# A nanobody against TonB from Prevotellaceae

A methionine projects from a helix of the energy transducer TonB from Prevotellaceae, at a site that also takes in nearby strands and charged loops. A 113-residue nanobody directed at this site was mutated in successive trials, each built on the current lead, the best design up to that point. All structures and effects on binding were computed, and none was measured.

Target sequence: MRTITTTSSQGKSLDEVEVISKDAIAPKFMGNQDFGAFLMWIGNHLEYPSGHENEDARVVVAFTISNEGTITDIQILQEPSNPQFGQQVVKLLKQCPRWAPGRLASGKPTDIRYTLPIRFSKTRK

Starting nanobody: DVQLQASGGGSVQAGGSLRLSCVASQNLGSNWLVGWYRQVPGSQRERVALINSKIELIAGSVEGRFTISRDNAKNSIYLQMNNLKPEDSAVYYCRAFNGNSYWGQGTQVTVSS

Predicted starting complex, target first:
């Protein structure tokens, strides 16, 4: 199941983050960590496709953090002609640890959809 | 136990450039995820750009205008900001992550029209 989500907030980029209601509680990575910790996890665990370690590549992925705290509905929105880069992103997101789900102001768990641009780039040192 | 010192902020006209620097008190491992966040008053900090030995994560709103780099020999992280816009005005914070998270104290960037 795939969902393409646009921002509801004027001026937000569609290639980064789905807008969360001001009254909603954001999902928490591994139960109690902010979104930055998730980005760190991605950066520490994402692997280049074998044989392509010297290539720069940009992948834009959309995904849902479900009301049960799992990543679902992963969709590649942009990728290079080599599909292996997108495949590595999907593979990693499927291995993601459980989240505390996002919650509405009422406290009820809800799905939250994100769009995340990731660039594979060789970084010296 | 890692201290980060950010500098290089200031006031510029729209279209101008600034270069932010962040110096760490010790070596930042090549696999550490390091980079920059920014915060405007009344909002949460938002990711601007992060980098490690494998990937770069850069916000779409600054892609093409901002460039992140690091110099591990100098324990330093840089953000080159070109073609600045008023909406880039914020306090910019450097961050380093190796399983523990370390933050700098921030440096103010103000872009006037």
């Amino acid at each position: 199941m795939r969902t393409i989500t646009t921002t509801s907030s004027q001026g937000k980029s569609l290639d980064e983050v789905e807008v969360i209601s001001k009254d909603a509680i954001a999902p928490k990575f591994m139960g109690n960590q902010d979104f930055g910790a998730f980005l760190m996890w991605i950066g520490n665990h994402l692997e280049y496709p074998s044989g392509h370690e010297n290539e720069d590549a940009r992948v834009v992925v959309a995904f849902t953090i479900s009301n049960e705290g799992t990543i679902t509905d992963i969709q590649i929105l942009q990728e290079p002609s080599n599909p292996q880069f997108g495949q590595q992103v999907v593979k990693l997101l499927k291995q993601c640890p459980r989240w505390a789900p996002g919650r509405l102001a009422s406290g009820k768990p809800t799905d939250i959809r994100y769009t995340l641009p990731i660039r594979f780039s060789k970084t010296r040192k | 136990d890692v201290q980060l010192q950010a500098s290089g902020g200031g006031s510029v006209q729209a279209g101008g450039s600034l270069r932010l620097s962040c110096v760490a008190s010790q070596n930042l491992g090549s696999n550490w995820l390091v980079g920059w966040y920014r915060q405007v008053p009344g909002s949460q900090r938002e990711r601007v750009a992060l980098i490690n030995s494998k990937i770069e994560l850069i916000a779409g709103s600054v892609e093409g205008r901002f460039t992140i780099s690091r110099d591990n020999a100098k324990n330093s992280i840089y953000l080159q900001m070109n073609n600045l816009k008023p909406e880039d005005s914020a306090v910019y914070y450097c961050r380093a992550f190796n399983g523990n998270s370390y933050w700098g104290q921030g440096t103010q960037v103000t872009v006037s029209s």

Numbering is sequential along each chain. At the outset, nanobody L33 (CDR1) and F97 (CDR3) rested against that methionine, target M40. CDR2 spanned the helix and a strand, forming backbone hydrogen bonds with target R119 and S121.

## The helix face and its surroundings

Trial 1 introduced N52Q+F97M, and tighter binding was predicted. In CDR2, N52 had only grazed the target helix, whereas the longer Q52 lay against G43 and hydrogen-bonded to its backbone. In CDR3, the flexible M97 extended the phenylalanine's contact with target M40 to G36 and A37. The nanobody repositioned, losing its backbone bond to target S121 and a salt bridge to target E16. Either mutation could have driven the gain, and both were carried forward.

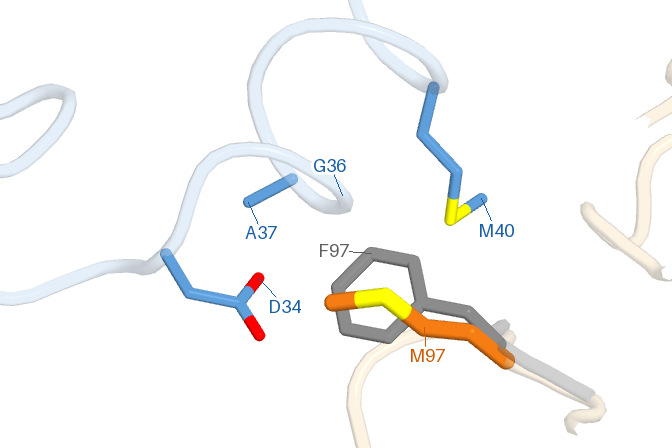
F97M (old side chain gray, new orange) beside target D34, G36, A37 and M40 (blue), with the old nanobody laid onto the new pose. Dashes in these pictures mark polar contacts in a single prediction; a bond that most other predictions lack is treated as absent in the text.

In trial 2, N31K left the computed affinity essentially unchanged. Both side chains at this CDR1 position merely skimmed target M40 and N44, so the added charge apparently found no partner. The lead stayed as it was.

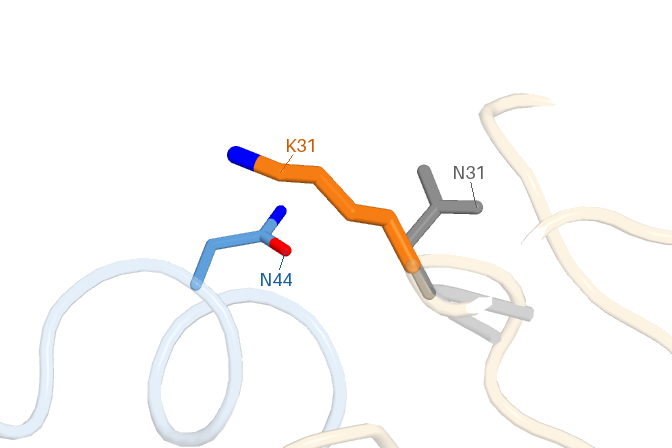
N31K near target N44.

In trial 3, R95E greatly destabilized the modelled complex. R95 in CDR3 had formed a salt bridge with target D34, and the variant could not be placed with confidence. The charge reversal probably turned an attraction into a repulsion.

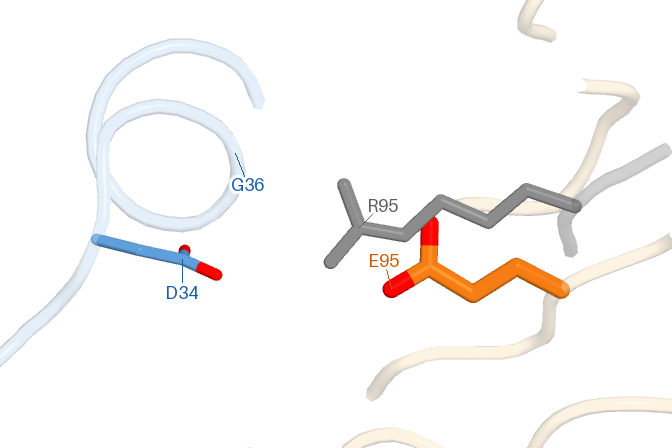
R95E with target D34 and G36.

In trial 4, the L28I+I55V variant's predicted affinity was maintained, and the pair was not adopted. Position 28 in CDR1 made no lasting contact in either form. In CDR2, I55 had leaned on target I42 and I118, while V55, in a shifted pose, met L39, I42 and G43. One set of nonpolar contacts seemed to have replaced another.

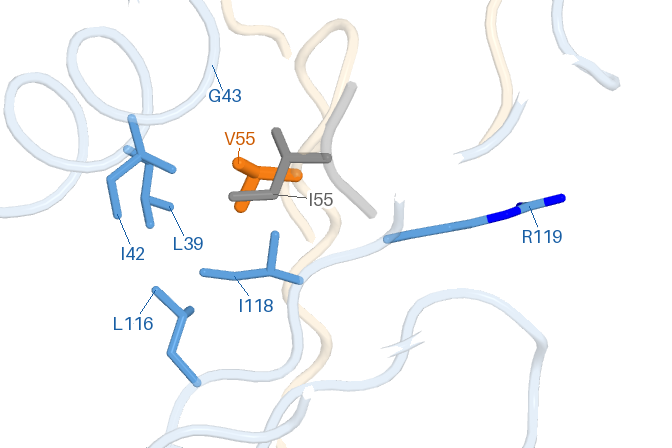
I55V among target L39, I42, G43 and I118.

In trial 5, M97L did not appreciably alter the expected affinity. Leucine retained the contacts with target G36 and M40 but not A37, suggesting that this patch accepts either aliphatic side chain. The current lead kept its methionine.

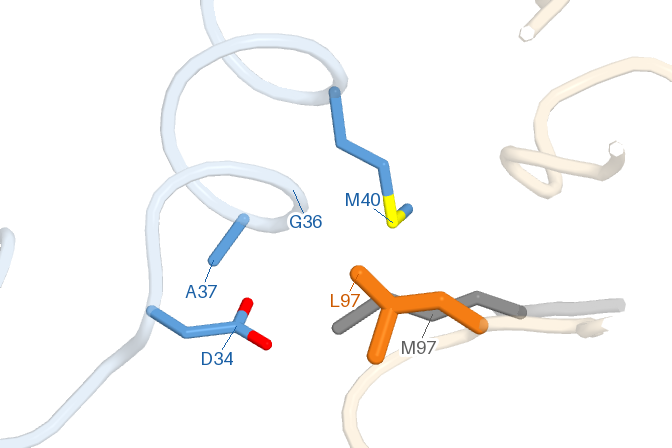
M97L facing target G36, A37 and M40.

## The strand edge and the flanks of the site

In trial 6, predicted binding after E56Q+I58R was far worse than that of the current lead, and no reliable pose emerged. E56 in CDR2 had formed a salt bridge with target R119, while I58 only brushed target P117. Removing an acid and adding a base near that arginine was plausibly unfavorable, although the effects were not separated.

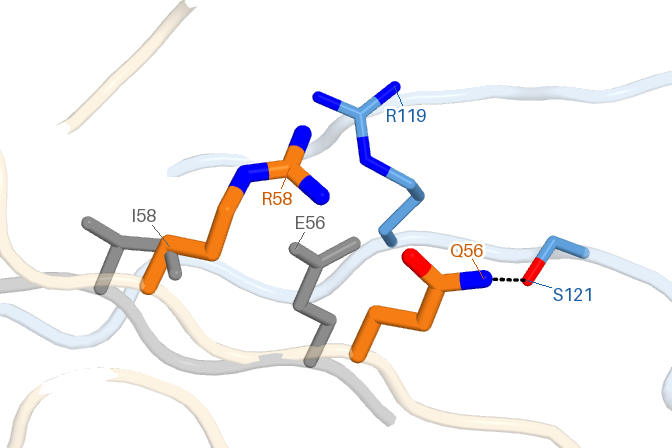
E56Q+I58R near target R119 and S121.

Trial 7 introduced G99L, and the prediction was tighter binding. G99 in CDR3 had scarcely reached target M40, and L99 made no consistent contact. The pose changed, however, and CDR2 recovered its backbone hydrogen bonds, from K54 to target S121 and from E56 to target R119. Replacing a flexible glycine may have acted indirectly through loop shape. This variant became the current lead.

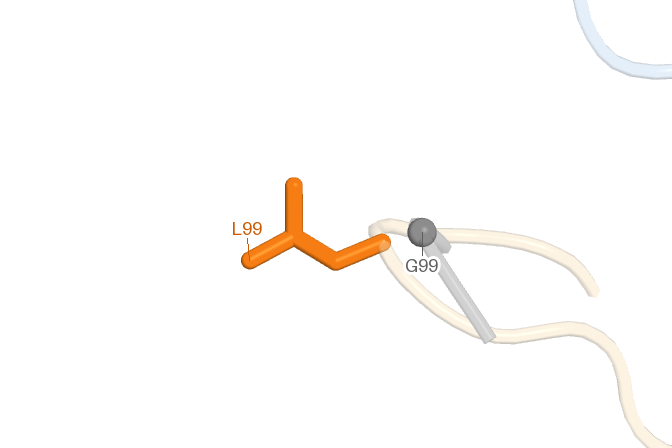
G99L, with no target residue close enough to be drawn.

In trial 8, K54T+L57M sharply lowered the computed affinity. K54 had hydrogen-bonded to the backbone of target L46 and S121, and the short, branched threonine kept neither bond. M57 preserved the leucine's contacts with target L39 and I118 and added L116. The contacts pointed to position 54 as the likelier cause, but neither mutation was tested alone.

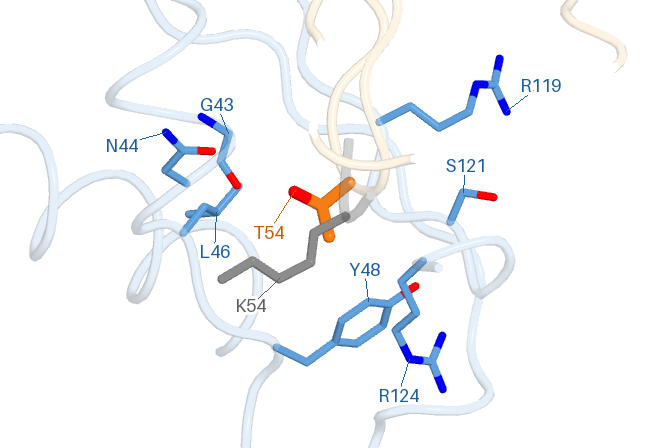
K54T near target L46, Y48, R119 and S121.

In trial 9, L33I+I51K severely destabilized the predicted complex, leaving no dependable pose. L33 had covered target L39 and M40, whereas I51 in CDR2 had no regular partner. Isoleucine's branching may have fitted the helix poorly, or the lysine may have been repelled by nearby target R124.

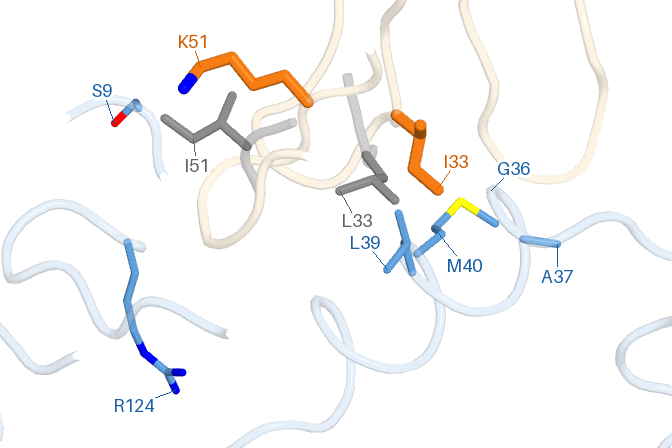
L33I+I51K with target L39, M40 and R124.

In trial 10, the I51Q+Q52V+S53I variant's modelled affinity decreased. Q51 reached target R124, and position 53 remained marginal. Q52 had by then been hydrogen-bonding to target N44, which a valine side chain cannot do, and V52 settled against target M40 instead. The backbone bond to target S121 also disappeared, so lost polar contacts may have outweighed the new packing.

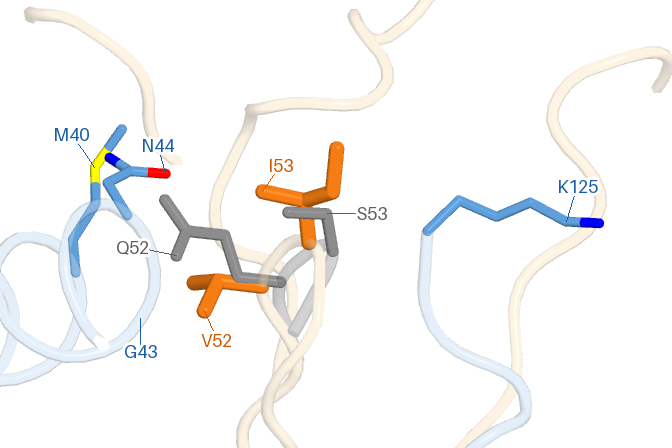
Q52V+S53I near target M40, G43, N44 and K125.

In trial 11, A59L decreased the expected affinity. Alanine and leucine at this CDR2 position both sat at the margin, near target D15. The nanobody moved, gaining a salt bridge from framework R47 to target E18 but losing its hydrogen bonds to the backbone of target L46, R119 and S121. The extra bulk may have pulled CDR2 out of alignment.

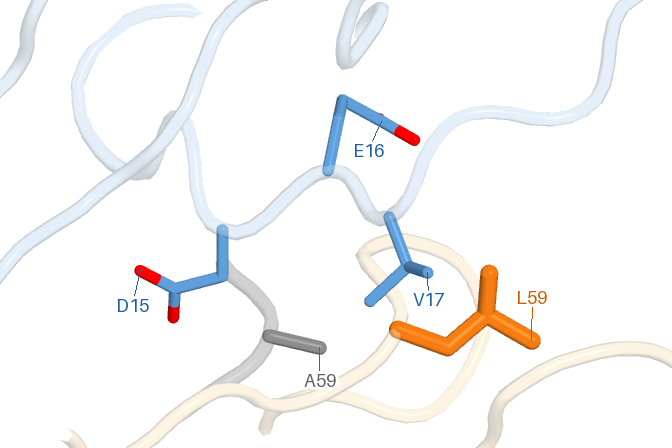
A59L beside target D15, E16 and V17.

In trial 12, predicted binding after I58L+R95E+N98Y was much worse than that of the current lead, with no trustworthy pose. I58 and N98 had been peripheral, whereas R95 had paired with target D34. R95E alone had caused a similar collapse and could account for this one, leaving the other mutations unresolved.

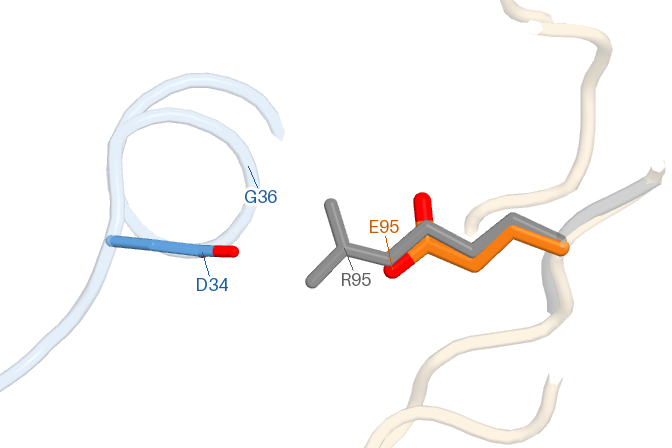
R95E near target D34 and G36, with the variant laid onto the earlier design's pose.

Trial 13 introduced N100R, and looser binding was predicted. Neither side chain at this CDR3 position engaged the target, so direct contacts did not explain the result. The pose moved, and the backbone bond between nanobody K54 and target S121 was lost.

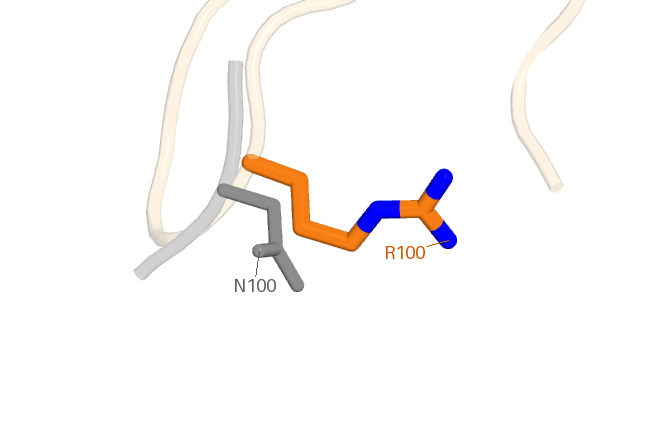
N100R, with no target residue within drawing range.

## The groove between helix and strand

In trial 14, L57F greatly raised the computed affinity. L57 in CDR2 had bridged target L39 on the helix and I118 on the strand, and phenylalanine kept both contacts while adding I42. The larger ring probably filled this hydrophobic groove more completely. As the pose adjusted, nanobody I55 moved from target I42 to L46 and F120, while the salt bridge to target R119 and the hydrogen bond to target L46 lapsed. The mutation was carried forward.

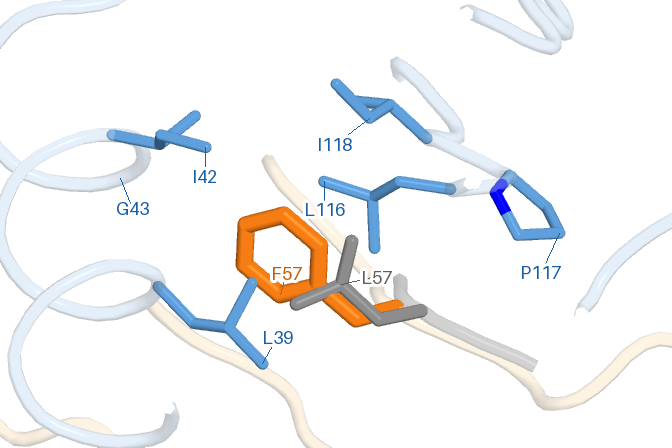
L57F among target L39, I42, L116 and I118.

In trial 15, N31K+I55V+N98D stabilized the predicted complex. K31 and D98 stayed at the fringe, near target M40, and V55 gave up the isoleucine's close contacts with target G43, L46 and F120. Meanwhile, K54 regained its hydrogen bond to target L46, and E56 its salt bridge to target R119. The smaller valine may have let CDR2 settle, but N31K and I55V had appeared in neutral variants earlier, and no single mutation could be credited. All three entered the current lead.

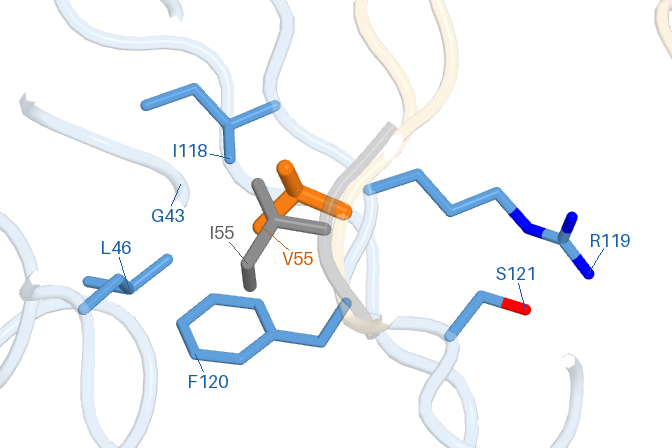
I55V near target G43, L46, I118 and F120.

In trial 16, the modelled affinity of the Q52N+V55I variant decreased steeply. N52 bonded to the backbone of target G43 in place of the glutamine's bond to N44, and I55 made fuller contact than valine, with target I42, G43, L46 and F120. Nanobody M97 lost target A37 as the pose changed. These contacts did not readily explain so large a drop.

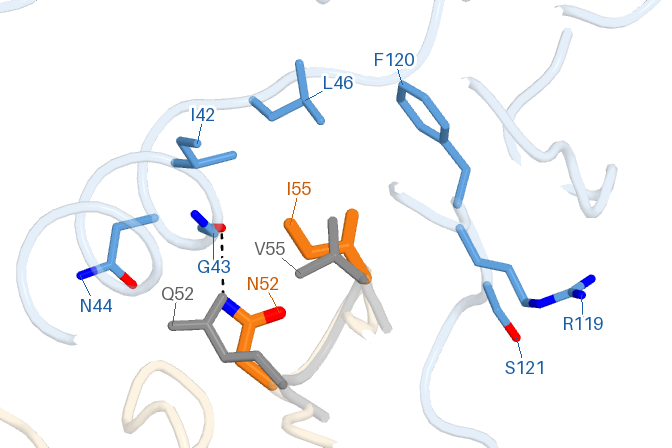
Q52N+V55I with target I42, G43, N44, L46 and F120.

In trial 17, F57Y greatly decreased the expected affinity. F57 had nestled among target L39, I42, L116 and I118, but tyrosine retained only L116, and the displaced nanobody lost its backbone bond to target S121. The groove probably could not accommodate the polar hydroxyl.

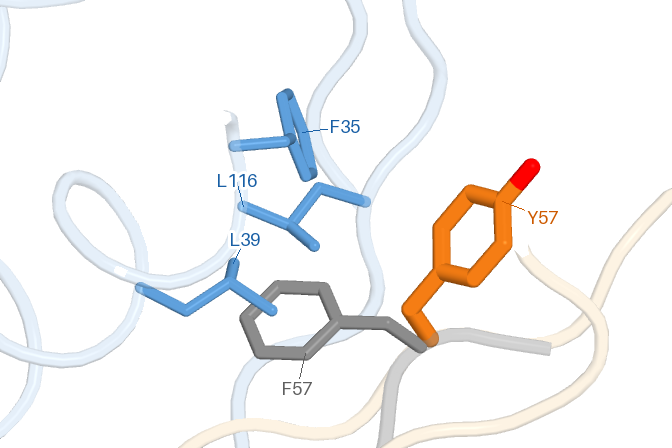
F57Y with target F35, L39 and L116, the old nanobody laid onto the new pose.

## The complete interface

The best design came from trial 15 and carried N31K+N52Q+I55V+L57F+F97M+N98D+G99L. It was predicted to bind far better than the starting nanobody, with a confidently modelled interface.

Final nanobody: DVQLQASGGGSVQAGGSLRLSCVASQNLGSKWLVGWYRQVPGSQRERVALIQSKVEFIAGSVEGRFTISRDNAKNSIYLQMNNLKPEDSAVYYCRAMDLNSYWGQGTQVTVSS

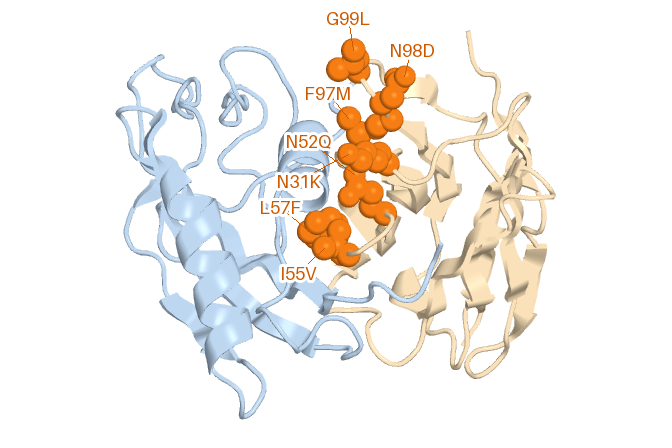
The final complex, with the target pale blue, the nanobody pale orange and side chains differing from the start as orange spheres.

The predictions favored a nonpolar ring at nanobody position 57, in the groove lined by target L39, I42, L116 and I118. On the target helix, they favored methionine or leucine at nanobody position 97. The best design also kept L33 against target L39 and M40, and Q52 bonded to target N44, though neither was tested in isolation.

Around this hydrophobic center, the preferred designs paired nanobody R95 with target D34 and nanobody E56 with target R119, while nanobody K54 bonded to the backbone of target L46 and S121. Valine at position 55 suited the final combination, and leucine at 99 helped without a direct contact. The predictions argued most strongly against an acid at position 95 and a hydroxyl on the ring at 57. They also disfavored leucine at 59 and arginine at 100, peripheral substitutions that both coincided with a loss of CDR2's backbone bonding to the target.